Editing a helical minibinder against a DUF1573 domain-containing protein

A loop isoleucine lay at the heart of the site on the target, a DUF1573 domain-containing protein, offering a hydrophobic foothold among prolines and polar side chains.

The target sequence: MKKFIITAFIAVSGMIAQAQTTPEVENKKQADIAFDKETHDFGAIPQNIPATYTFTFKNSGKEPLIVTNAVASCGCTTPEWTKEPIMPGKKGFIKATYNAASLGVFNKAVTVMSNGKKGTLTLYIKGDVKAPGEIQPGSKTVN

The starting 70-residue minibinder: SFREQLRERMRAIARIMAVLAELYPGPRGKRDFRELMQLYQRLMMAQGNRREALRILRQIRRTIRRMISQ

Folding the sequences together gives this model.
């Protein structure tokens, strides 16, 4: 009987710890990030109530996907993202929260940076911030 | 070239990090993994700086060895 358990353990630990032992890395062996949608429209939203949308993506590549940064176009938007590596075929998220402090129409960008083939891509959140009372629950009139 | 070698190393490091996340899921492993993630992010930003990239690679190697030598 072959005893590969100890060999597999040492090979995994040693080879993994010594990244230089990977004999080949081809350009086609890459992580790739695929979003279901890249723009979200909140529509009409009330002033001063933060609005959050979660962009879901899948790692459509063959290597672990790492999102290294997500940067909003303004301080009014706060991004959050999956910090762990996203394995091939698994999903991750980019969450964007808009503070809704300023009235009116908005269109804000979140730039996503990763080790994926695309490198950098842009997500958008948009909507229209309405004064309190302009947005009716149901059909009632504001005071 | 150095840039190409660095990109190959970064791909290999990403594979190693994915395995380490599975092998060491406990609180200690998660703490060390967060350190690796921070180092990896810094390495991506340092790709134009050979000296800084090599320093970060040494830190990554040291952290990985600490995780597996428990």

All structures and outcomes here were computed predictions, and none was tested experimentally.

At the start, binder M17, M37 and Y40 surrounded that isoleucine, I66. From helix 1, R15 formed a salt bridge with target E63, and A18 rested against target P64 and M87. From helix 2, F33 met target P85, while Y40, Q41 and M44 gathered around target T68.

The first mutant, R9T/Y40V, underperformed the starting design in silico. Binder R9, in helix 1, had no stable partner, whereas Y40 had covered target I66 and T68. The mutant could not be placed reliably. Valine may have been too short to replace the ring, but the edits were not separated.

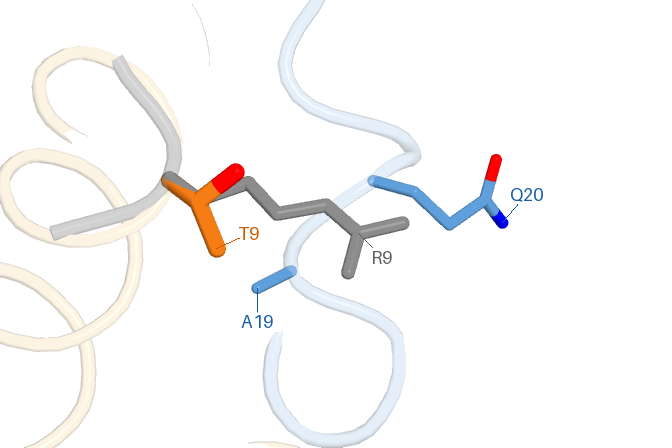
R9T laid onto the earlier pose near target A19 and Q20, with the old side chain gray, the new one orange and target residues blue. Throughout, dashed lines are the polar contacts of just the one model drawn; the discussion ignores those that don't recur across predictions.

R15K/Y40L also underperformed the start. Binder R15 had lain against target P64 while pairing with E63, and Y40 was again replaced by a smaller aliphatic residue. No trustworthy pose emerged, and either edit could have been responsible.

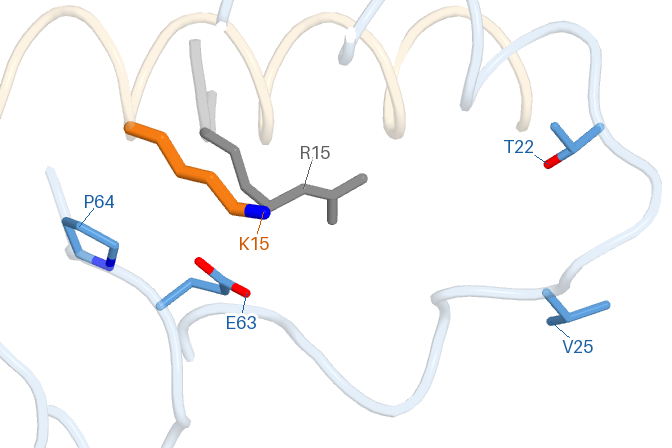
R15K with target T22, V25, E63 and P64.

E22L, in helix 1, performed on a par with the start and was not kept. The glutamate had only grazed target M87, and the leucine found no lasting contact as the pose shifted.

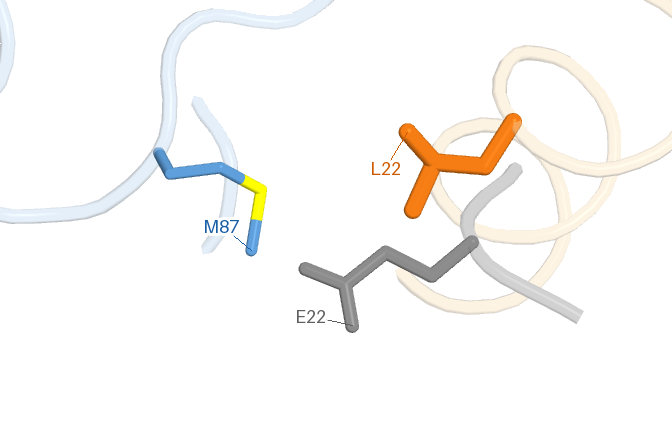
E22L with target M87.

Q41H outperformed the start in silico by a wide margin and became the running best. The glutamine had leaned on target T68 and hydrogen-bonded to its backbone. In a shifted pose, histidine still touched and hydrogen-bonded to T68, but also reached target N69 and M113. Its flat, polar ring probably covered these strands better than a flexible amide.

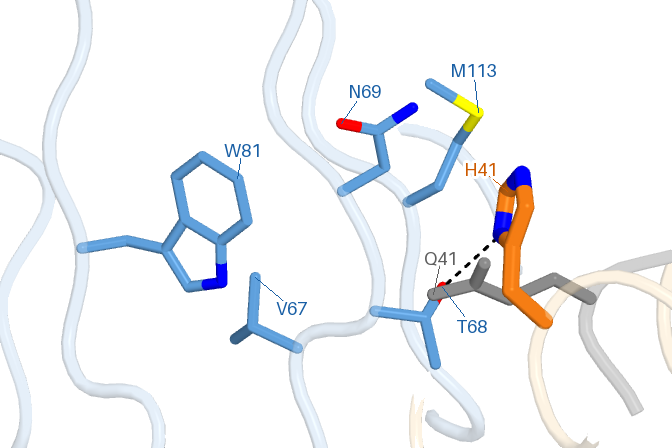
Q41H with target V67, T68, N69, W81 and M113.

With A12K/F33M added, the design greatly outperformed the running best, and both edits were carried forward. In helix 1, A12 had brushed target F9, while lysine had no regular partner. Methionine at 33 retained target P85 and added E84. Binder M37 also gained target E84 but left T68, and binder A21 and M44 lost target P85 and N115, respectively. A flexible methionine may have fitted that loop better than a rigid ring, though neither edit was tested alone.

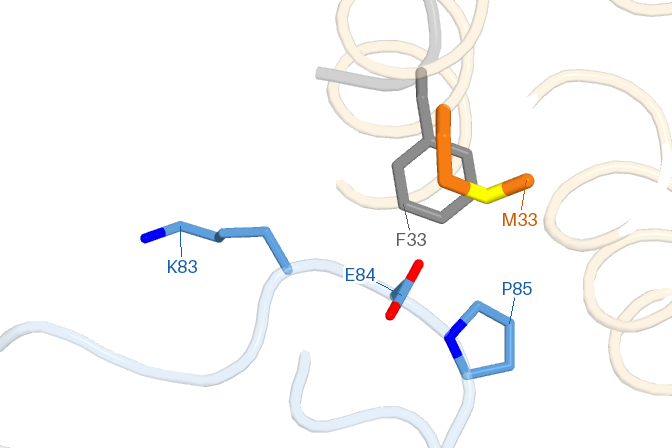
F33M with target K83, E84 and P85.

E4L/L23P, both in helix 1, underperformed the running best badly. Neither original residue had engaged the target consistently, nor did the proline, and L4 merely skimmed target T21. Binder R11 and M44 even gained target E63 and N115, so the contacts did not explain the drop. Proline, lacking a backbone amide hydrogen, may have disturbed the helix.

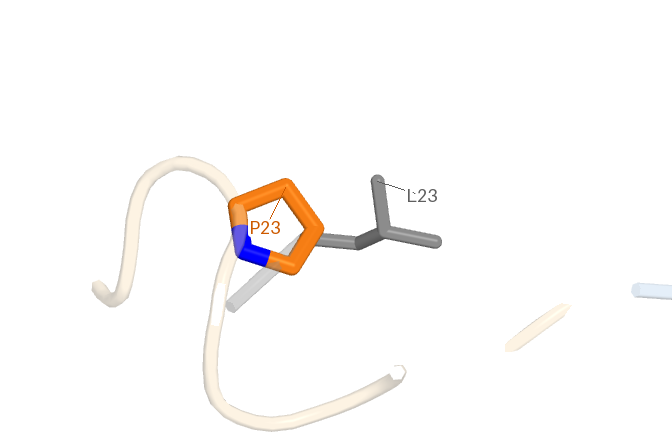
L23P, with the old binder laid onto the new pose and no target residue close enough to draw.

Y40H heavily underperformed in silico. The tyrosine had spanned target I66, T68 and N115, with a hydrogen bond to N115, whereas histidine kept only I66. The smaller ring apparently lacked the necessary reach, consistent with the earlier valine and leucine mutants.

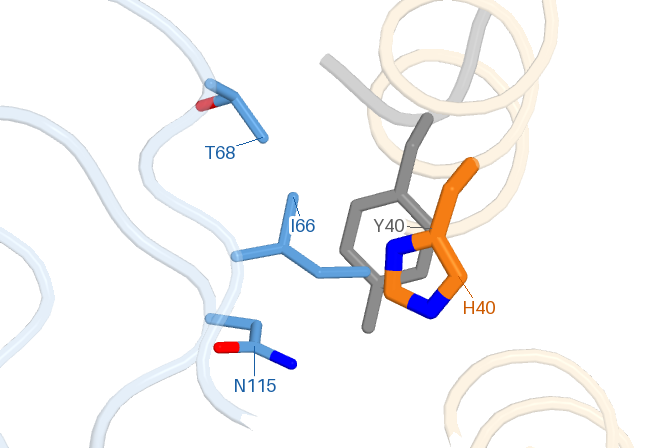
Y40H with target I66, T68 and N115.

R9M left performance essentially unchanged and was set aside. In the running best, the arginine touched target I16 and hydrogen-bonded to the backbone of Q18. Methionine held neither, suggesting that these contacts near the target's N-terminus contributed little.

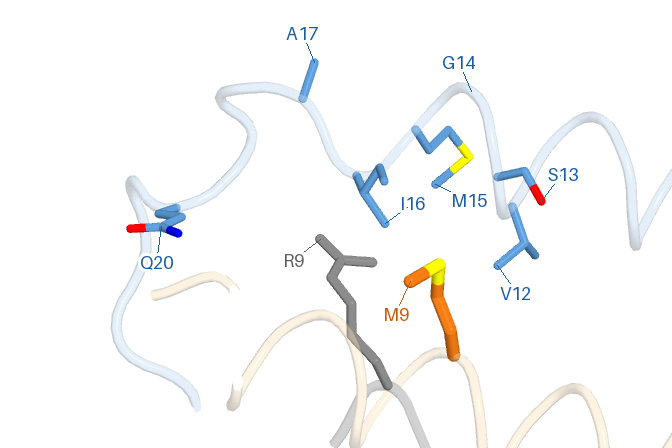
R9M with target V12 through A17 and Q20.

K12R came out level with the running best, so lysine stayed. Arginine preserved the charge and offered only a glancing contact with target Q18, where lysine had made no steady one.

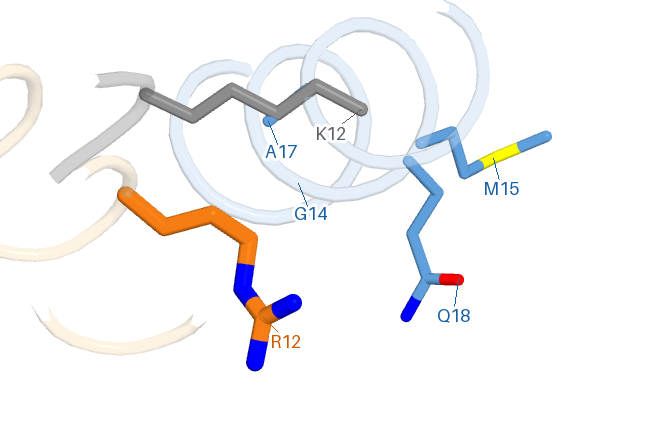
K12R with target G14, M15, A17 and Q18.

In helix 3, I68R made no appreciable difference and was dropped. The isoleucine had rested on target I6; arginine lost that contact and the pose moved. This hydrophobic pairing appeared dispensable.

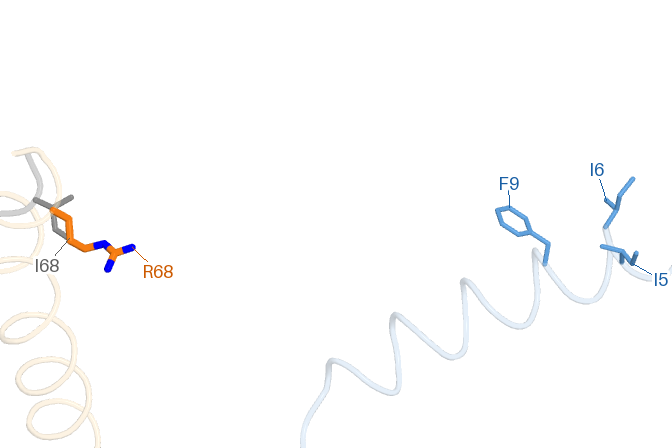
I68R with target I5, I6 and F9.

K12Y roughly matched the running best without replacing it. Unlike lysine, tyrosine settled against target F9, but pairing these aromatic rings brought no predicted benefit.

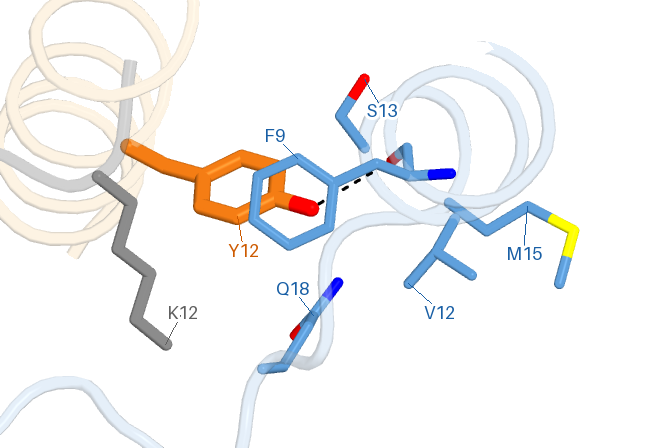
K12Y with target F9, V12, S13, M15 and Q18.

The helix 1 mutant Q5L/R9F underperformed sharply in silico. Q5 had skirted target A19 through T22, whereas leucine lay against Q18 and T22. Phenylalanine traded the arginine's I16 contact and backbone hydrogen bond for packing on target M15, Q18 and A19. Binder S1, E8 and R11 also picked up target E24, V25 and N27. Since losing R9 had been tolerated, the new hydrophobic residues may have drawn the target's N-terminal stretch into an unhelpful arrangement, though their separate roles were unresolved.

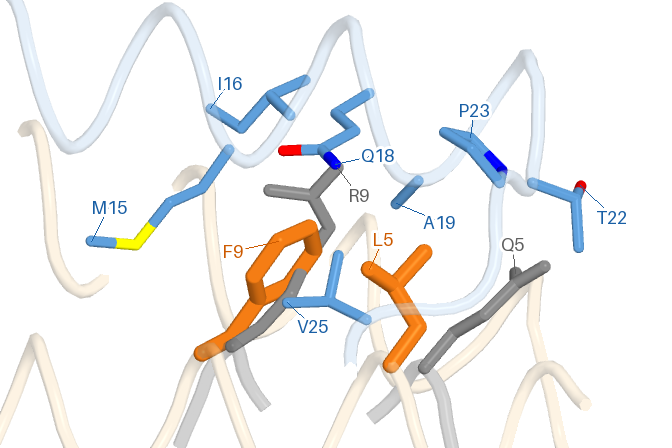
Q5L/R9F with target M15, I16, Q18, A19, T22, P23 and V25.

A14L, also in helix 1, underperformed the running best by a large margin. The alanine had sat just within reach of target P64, I66 and N115, and with leucine the binder had no dependable placement. There was probably room for little more than a methyl group.

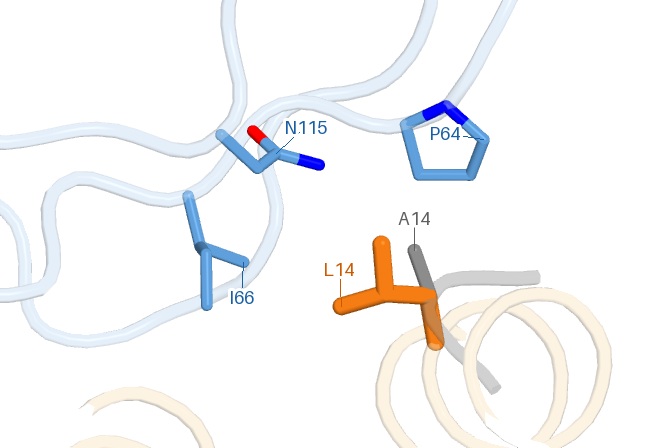
A14L with target P64, I66 and N115.

R34Y, in helix 2, was about neutral and was not retained. Tyrosine turned a faint contact with target K83 into fuller packing, and binder M44 regained target N115, yet the extra contact yielded no evident advantage.

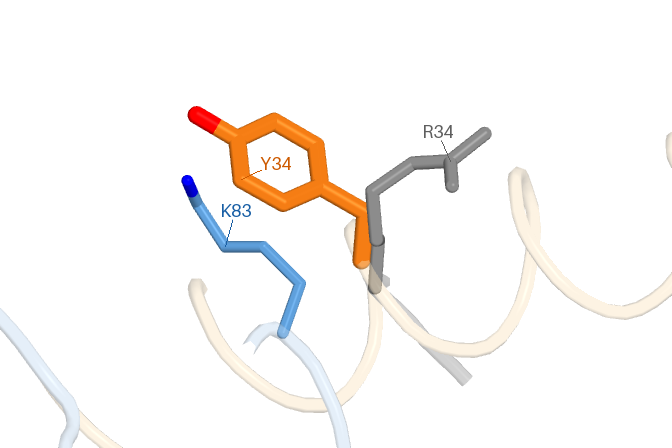
R34Y with target K83.

Performance held steady with I68L, leaving the running best in place. Like arginine, leucine let go of target I6 as the pose shifted, again implying that this contact mattered little.

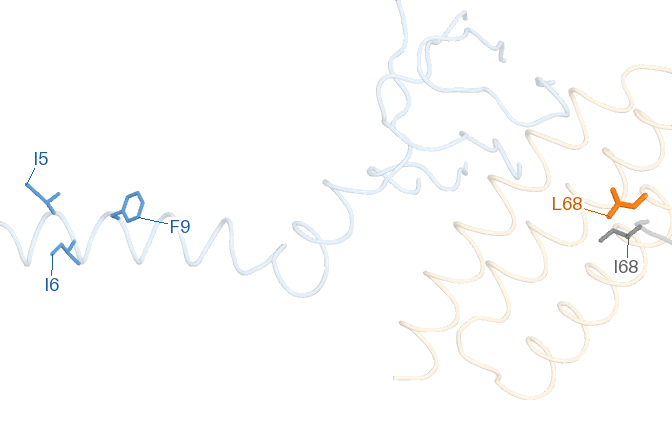
I68L with target I5, I6 and F9.

A18L severely underperformed in silico. The alanine had nestled against target P64 and P85. Leucine touched both and added M87, but the binder moved. The larger side chain plausibly wedged helix 1 out of its close fit against the rigid prolines.

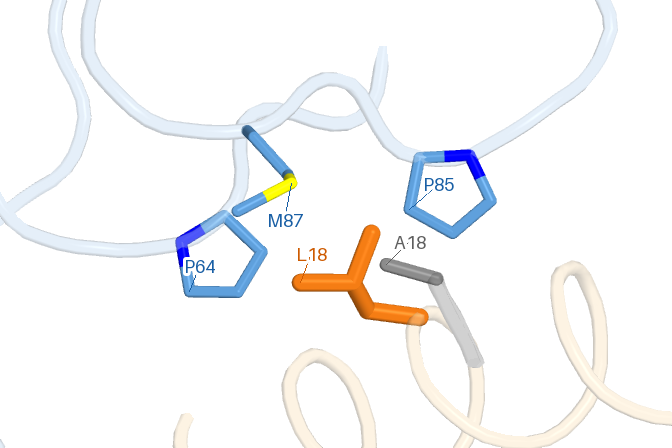
A18L with target P64, P85 and M87.

M37I, in helix 2, outperformed the running best in silico and was kept. Methionine had contacted target I66, K83 and E84; isoleucine held these and recovered T68 in an adjusted pose. Its compact, branched shape may have better filled the space between the target's strand and loops.

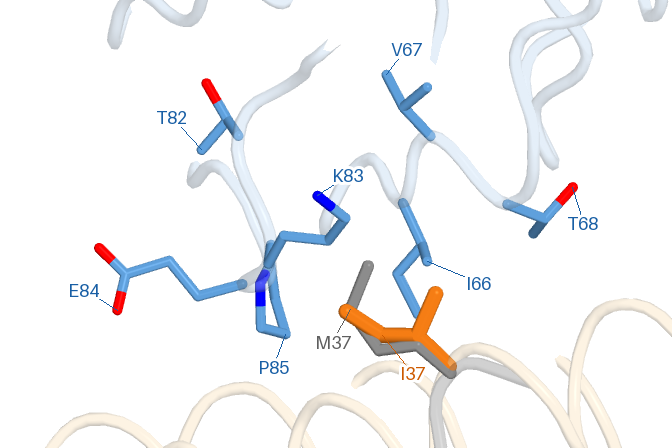
M37I with target I66 through T68 and T82 through P85.

The best design overall carried A12K/F33M/M37I/Q41H. It far outperformed the start in silico, with a confidently predicted interface.

Its sequence: SFREQLRERMRKIARIMAVLAELYPGPRGKRDMRELIQLYHRLMMAQGNRREALRILRQIRRTIRRMISQ

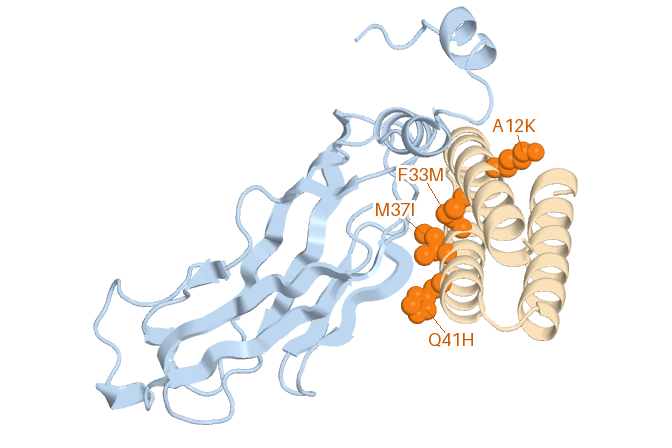
The final complex, with the target pale blue, the binder pale orange and side chains that differ from the start as orange spheres.

For this target, the predictions favored a binder whose helix 2 covered target I66 and T68: a branched hydrophobic residue at 37, a tyrosine at 40 long enough to reach target N115, and a hydrogen-bonding histidine at 41. Methionine at 33 lay on target E84 and P85, although its benefit was seen only alongside A12K. Binder M17 and M44 completed the packing, and salt bridges from binder R15 and K30 to target E63 and E84 flanked it, none of these tested individually.

On helix 1, the predictions favored alanine at 14 and 18, facing the target's loops. They argued against bulk there, against shortening Y40 and, less certainly, against proline within the helix. Adding contacts to the target's N-terminal stretch brought no predicted gain.